# A nanobody against a bacterial toxin

The target is a bacterial toxin: MVKWDDFTPYDFEYDFEKDKLAEHGVSFNESVECFFSNYQIRRNKSYNDRYQLIGQSYSGRKLKIIFQLKPNNVVRIITGWQI

The starting nanobody, numbered sequentially along its chain: EVQLVESGGGLVQAGGSLRLFCAASGFTVSSLLMAWLRQAPGKRREWVAYITPDGTIKYADSVRDRFTISRDNAKNTVSLQMNSLKPEDTAIYFCAAPYSSYDESGETYYRKIHWGQGTQVTVSS

Folding the sequences together gives this model.
């Protein structure tokens, strides 16, 4: 069970070859910025071990980010889009 | 109302030291995770160090063995002792206090981050 109170992302991973964020006009940097915003997290009901974060980029874009949490607070960013 | 006020930033030569302070009001610093983050020009904000309510301390690899986070409950402050400073440490340093809650169902986790204004640290060669 994830203890979100202690959640401090240490490192971020992303598949730059597939680059699914770019399909929605979101940069990798913007997705990472959301983890330093006021955010909310829910479990993704469609996929085990995936979570959805709703946060904000530094420029003020409200984004939904789909991610997996790996050991050692590593966040693997899967995709995301503006909402 | 929650407030965080940083102080102690300035200009220092490489190899020097600075001590940053974060004064908190509106909550007890021992009740929340307290963090230092930094943001250099043109770079994303990154965490530097944090201390949890139970006293667990973590550092980013880039500052481990050079920086020390500590908490003074009597003064309600958190500090960051920075030794052996390098030009790469030049940044605005922020004190942060994440506040967390769950909705009634426990399905949604909320994280609100209280930020200080930031204090500039400039390390010259």
């Amino acid at each position: 069970m994830v203890k979100w109170d202690d959640f401090t992302p240490y490192d971020f991973e992303y598949d730059f070859e597939k680059d699914k964020l770019a399909e929605h006009g979101v940069s990798f940097n913007e997705s990472v910025e959301c983890f330093f915003s006021n955010y909310q997290i829910r479990r993704n009901k469609s996929y085990n071990d995936r979570y959805q974060l709703i946060g904000q980029s530094y420029s003020g874009r409200k984004l939904k980010i789909i991610f997996q949490l790996k050991p050692n607070n590593v966040v693997r960013i899967i995709t995301g889009w503006q909402i | 109302e929650v407030q965080l006020v940083e102080s102690g930033g300035g200009l220092v030569q490489a190899g020097g030291s600075l001590r940053l302070f974060c004064a908190a009001s509106g909550f007890t610093v021992s009740s929340l995770l307290m963090a230092w983050l930094r943001q250099a020009p043109g770079k994303r904000r990154e965490w530097v160090a944090y201390i949890t309510p139970d006293g667990t301390i973590k550092y980013a690899d880039s500052v481990r063995d050079r920086f020390t986070i500590s908490r003074d409950n009597a003064k309600n402050t958190v500090s960051l002792q920075m030794n052996s400073l390098k030009p790469e440490d030049t940044a605005i340093y922020f004190c942060a206090a994440p506040y967390s809650s769950y909705d009634e169902s426990g399905e949604t986790y909320y994280r609100k981050i209280h930020w200080g204004q930031g204090t500039q640290v400039t390390v010259s060669s």

All structures and changes in binding described here are computed predictions, with nothing measured at the bench.

## CDR3 and CDR1 against the toxin

The first trial makes the mutation I113V in the nanobody's CDR3, where isoleucine rests against toxin F36 and its backbone hydrogen-bonds to toxin N38. Predicted binding is weaker, so the starting design remains the template, the best design so far and the one on which the next mutation is made. The variant cannot be placed reliably on the toxin, so we can only suspect that valine, one carbon shorter, covers F36 less well.

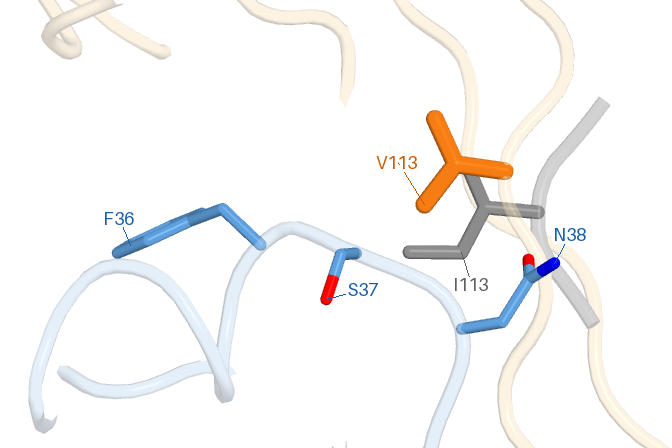
I113V, with the old side chain in gray, the new one in orange, and toxin F36, S37 and N38 in blue. The close-ups each come from a single predicted structure, whose polar contacts are dashed; the text counts only contacts that most of the models share.

S100I replaces a CDR3 serine that only grazes toxin D5. The calculation disfavors it, and serine stays. Again there is no trustworthy pose to inspect, though a branched hydrophobic group may be an awkward neighbor for an aspartate.

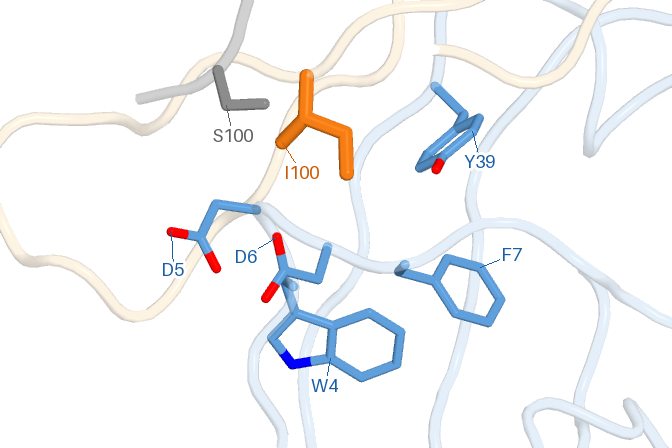
S100I beside toxin W4, D5, D6, F7 and Y39.

In CDR1, L33R changes a leucine that makes glancing contact with toxin T8. Predicted affinity rises, and R33 joins the template. The arginine lies against toxin D6, forms a salt bridge with it, and hydrogen-bonds to its backbone and to T8. A long, positive hydrogen-bond donor probably suits this acidic, polar stretch, to which leucine has little to offer.

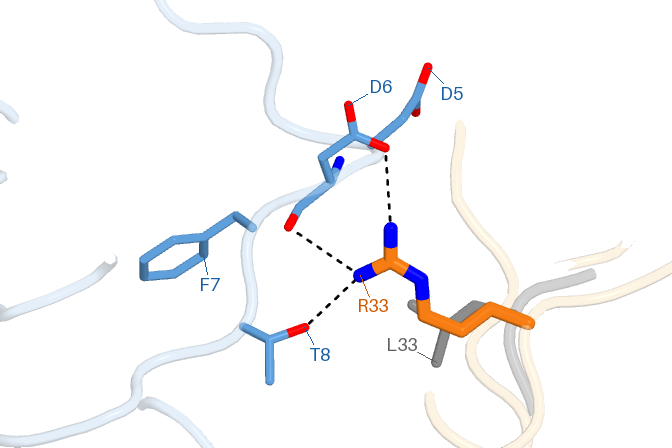
L33R with toxin D5, D6, F7 and T8.

Y109F removes the hydroxyl from a CDR3 tyrosine that sits among toxin W4, D5, Y39 and I41. The tyrosine hydrogen-bonds to the W4 backbone, and its main chain pairs with that of I41. The result is a large predicted gain, and F109 is carried forward. Phenylalanine keeps the pairing and the contacts with W4, D5 and Y39, while giving up the bond to W4 and the packing against I41. The contacts alone do not explain the gain; perhaps stripping water from the hydroxyl costs more than its hydrogen bond repays.

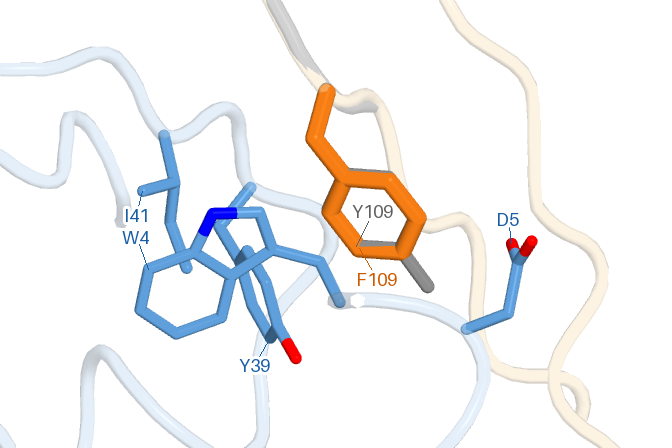
Y109F among toxin W4, D5, Y39 and I41.

I113Q returns to the isoleucine that leans on toxin F36 and bonds through its backbone to N38. This design ranks far worse than the template and is dropped. Glutamine preserves both interactions and also reaches toxin S37, so the likely trouble is the kind of contact: a polar amide is a poor substitute for hydrocarbon against a phenyl ring. Taken with valine, it suggests that both size and hydrophobicity matter here.

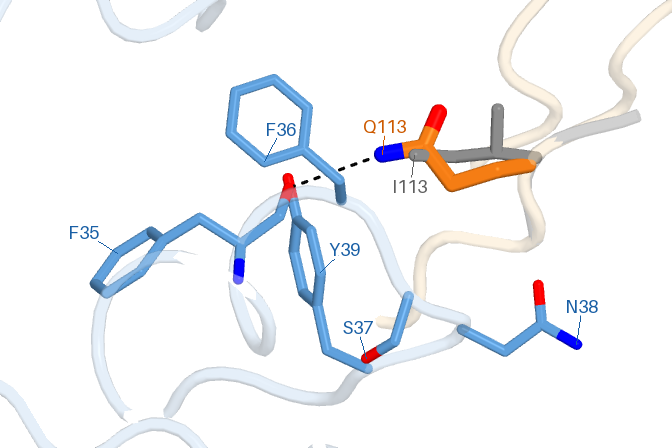
I113Q alongside toxin F35 through Y39.

## The periphery and the toxin's strand

E104D shortens a CDR3 glutamate that has no persistent contact with the toxin. Predicted binding is essentially unchanged, and the template keeps E104. Aspartate finds no partner either, as one might expect when the same charge remains away from the interface.

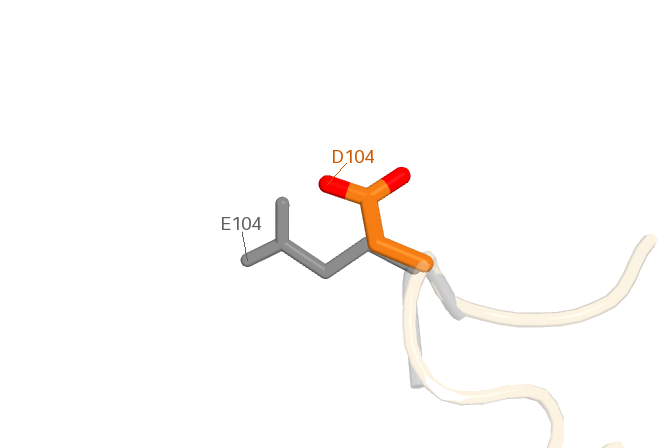
E104D, with no toxin residue near enough to show.

In CDR2, Y59V exchanges a tyrosine that also stands clear of the target. The design ranks about level with the template and is not adopted. Valine is likewise out of contact, suggesting that the interface does not depend on this ring.

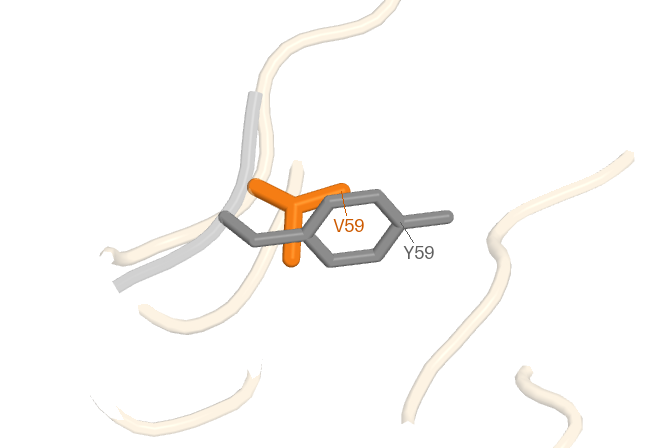
Y59V, with no toxin residue within drawing range.

T108P puts proline in place of a CDR3 threonine that lies against Q40 in a strand of the toxin. Predicted affinity falls sharply, so threonine is retained. Proline still touches Q40 and adds toxin R42, so the cause may lie in the main chain. Its ring restricts backbone angles immediately beside nanobody F109, which could strain that residue's pairing with toxin I41.

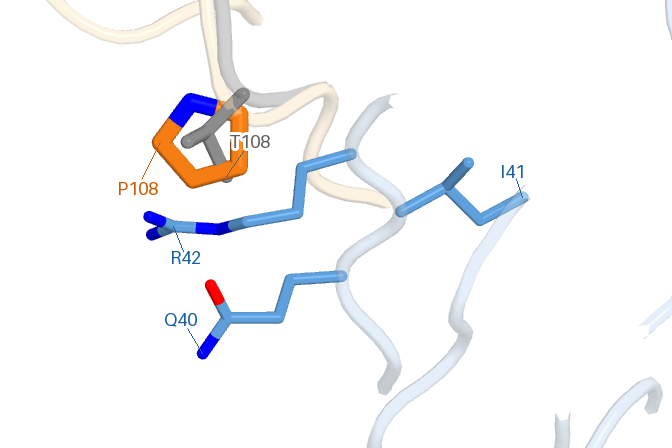
T108P next to toxin Q40, I41 and R42.

P98I replaces a proline near the start of CDR3 that makes no lasting contact with the toxin. The calculation favors the mutation, and I98 enters the template. Isoleucine does not engage the target either, but contacts shift elsewhere. Nanobody R33 gains a hydrogen bond to the toxin D5 backbone while losing its packing against D6, and framework W47 settles onto toxin P9 and F36. The effect appears indirect, perhaps because freeing the backbone or filling space at the loop's base changes how the nanobody sits.

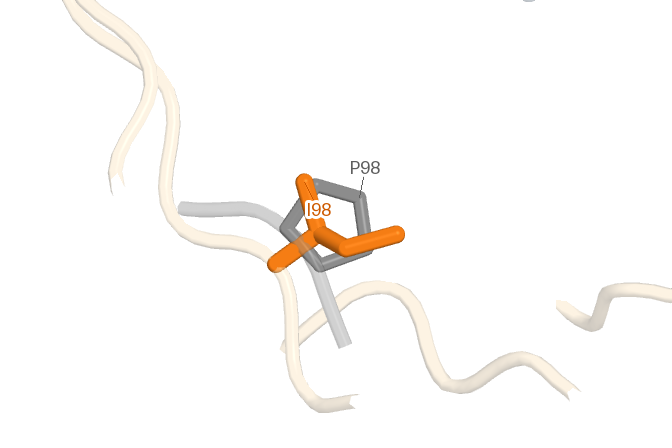
P98I, with no toxin residue close enough to appear.

## The aromatic residues of CDR3

F109Y restores the hydroxyl to the ring that contacts toxin W4, D5 and Y39, now in the presence of I98. Predicted binding weakens, and the template keeps phenylalanine. The tyrosine's hydrogen bond to the W4 backbone returns, and nanobody S100 gains one to toxin D5. However, nanobody R111 trades its bonds to the toxin backbone at W4 and D5 for bonds at F35 and S37, and nanobody W47 leaves toxin P9. The hydroxyl may compete with R111 around W4. Whatever the cause, phenylalanine ranks above tyrosine in both backgrounds.

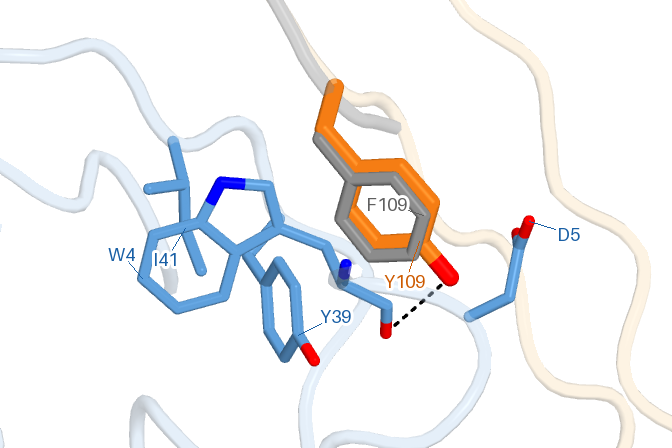
F109Y with toxin W4, D5, Y39 and I41.

F109V replaces that same ring, lodged against toxin W4, D5 and Y39, with a small branched side chain. This is a predicted loss, and F109 stays. Valine maintains the backbone pairing and touches W4 and I41, but no longer reaches D5 or Y39. Elsewhere, nanobody E107 loses its salt bridge to toxin R42, while nanobody Y102 gains a hydrogen bond to D5. Hydrophobicity alone seems insufficient without the breadth of a ring.

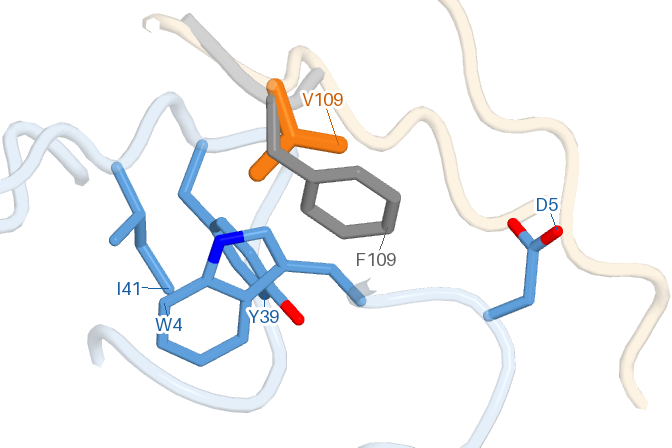
F109V surrounded by toxin W4, D5, Y39 and I41.

Next door, Y110H alters a tyrosine resting on toxin Q40. Predicted affinity holds about steady, and the template is unchanged. Histidine keeps the Q40 contact, although nanobody W47 loses its hold on toxin P9 and F36. Either flat ring apparently provides enough surface for the glutamine.

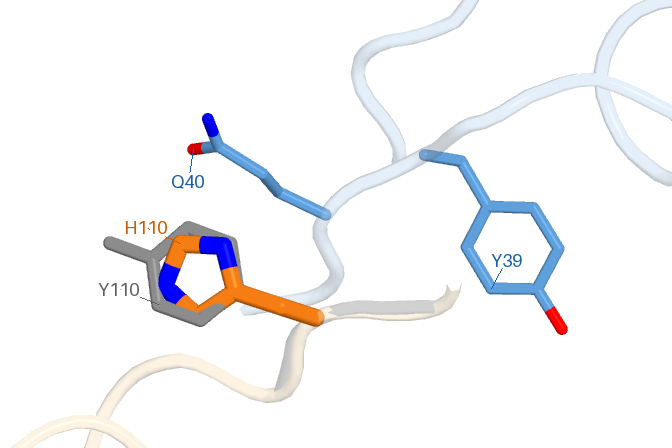
Y110H beside toxin Y39 and Q40.

## The CDR2 rim

K58E reverses the charge of a CDR2 lysine that just brushes toxin Y10. The calculation has no clear preference, so lysine remains. Glutamate makes no sustained contact, which suggests that charge matters little at this edge.

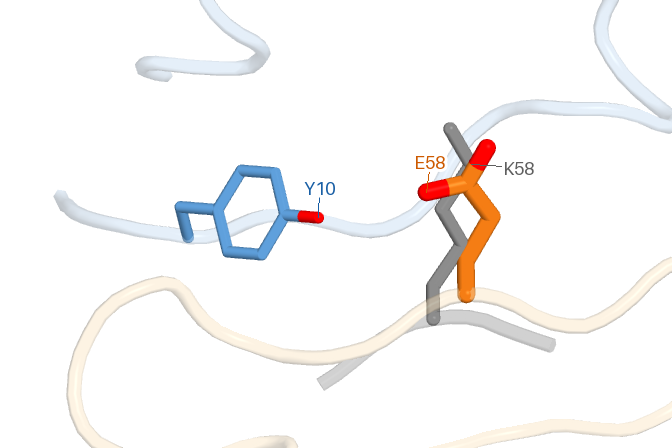
K58E near toxin Y10.

K58F gives the same position, on the fringe of toxin Y10, an aromatic ring. It ranks about the same as the template and is left behind. Phenylalanine forms no stable contact with Y10, so the position is probably too peripheral to make use of a ring.

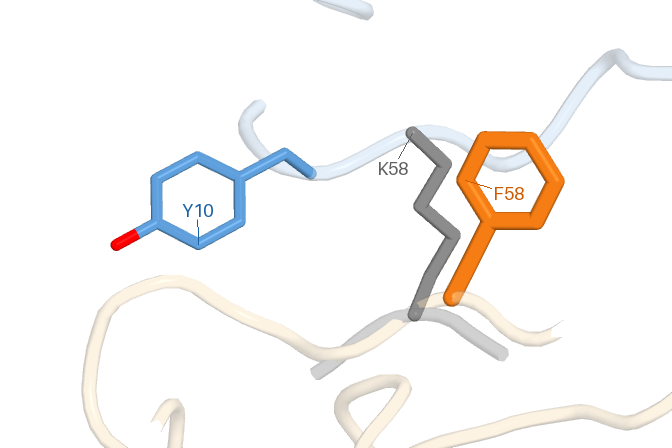
K58F near toxin Y10.

## The basic residues of CDR3

R111T replaces an arginine that hydrogen-bonds to the toxin backbone at W4, D5 and F7. The arginine also lies along toxin Y39, hydrogen-bonds to it and pairs with its main chain. Predicted binding is much weaker, and R111 is kept. Threonine retains the pairing and packing with Y39, but the other hydrogen bonds vanish. Nanobody Y102 also loses its bond to the W4 backbone and nanobody F109 comes off Y39, while R33 regains contact with toxin D6. Threonine is probably too short to tie the toxin's N-terminal segment to its strand as arginine does.

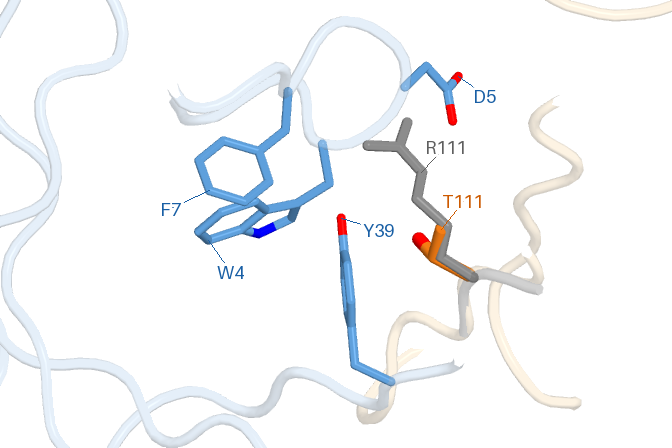
R111T with toxin W4, D5, F7 and Y39.

K112S trims the neighboring lysine, which rests against toxin N38. There is no appreciable predicted gain or loss, and the template stands. Serine scarcely reaches N38, implying that the lysine's contact contributes little.

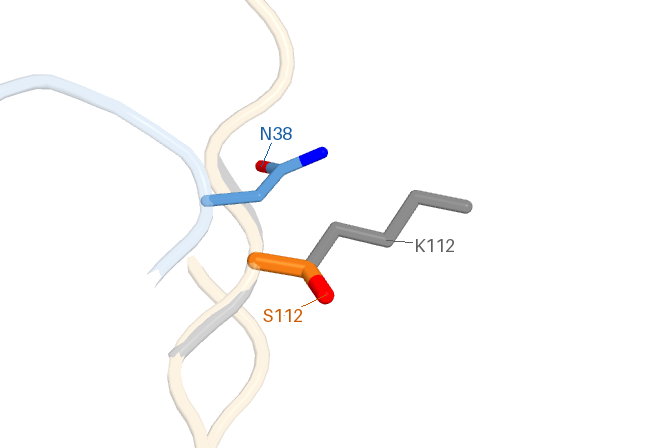
K112S beside toxin N38.

R111S substitutes serine for the arginine spanning toxin Y39 and the backbone of W4, D5 and F7. The calculation strongly disfavors it, and the template again keeps arginine. Like threonine, serine preserves only the packing and main-chain pairing with Y39. Branched and unbranched replacements both fare poorly, which points to the missing reach and guanidinium group as the likely cause.

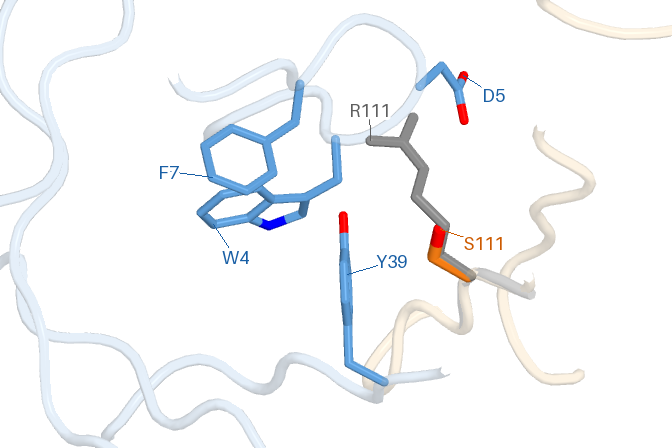
R111S with toxin W4, D5, F7 and Y39.

## The interface as a whole

The best design carries L33R, P98I and Y109F, and its predicted binding is far stronger than that of the starting nanobody.

Its sequence is: EVQLVESGGGLVQAGGSLRLFCAASGFTVSSLRMAWLRQAPGKRREWVAYITPDGTIKYADSVRDRFTISRDNAKNTVSLQMNSLKPEDTAIYFCAAIYSSYDESGETFYRKIHWGQGTQVTVSS

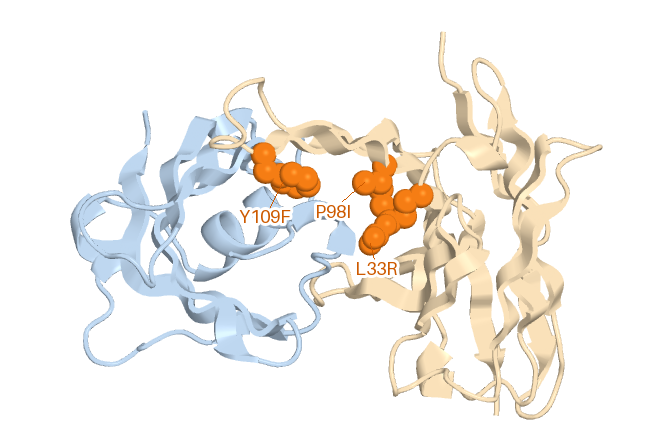
The whole complex, with the toxin in pale blue, the nanobody in pale orange, and the side chains from L33R, P98I and Y109F as orange spheres.

The predictions favor a binder whose CDR3 pairs with the toxin's strand at Y39 and I41 while its side chains grip the N-terminal segment. Nanobody position 111 calls for arginine, long enough to donate hydrogen bonds to the toxin backbone at W4, D5 and F7. Position 109 does best with an aromatic ring lacking a hydroxyl, and position 113 with hydrophobic isoleucine against toxin F36. Arginine at 33 suits the polar stretch from toxin D5 to T8, and isoleucine is preferred to proline at 98, apparently through an indirect effect. Framework L37, W47 and W115 also cover F36 in the model, though no trial tests them.

The calculation is largely indifferent to the mutations tried at nanobody positions 58, 59, 104, 110 and 112. It argues against short side chains at 111, tyrosine or valine at 109, a smaller or polar residue at 113, isoleucine at 100, and proline at 108 beside the paired backbone.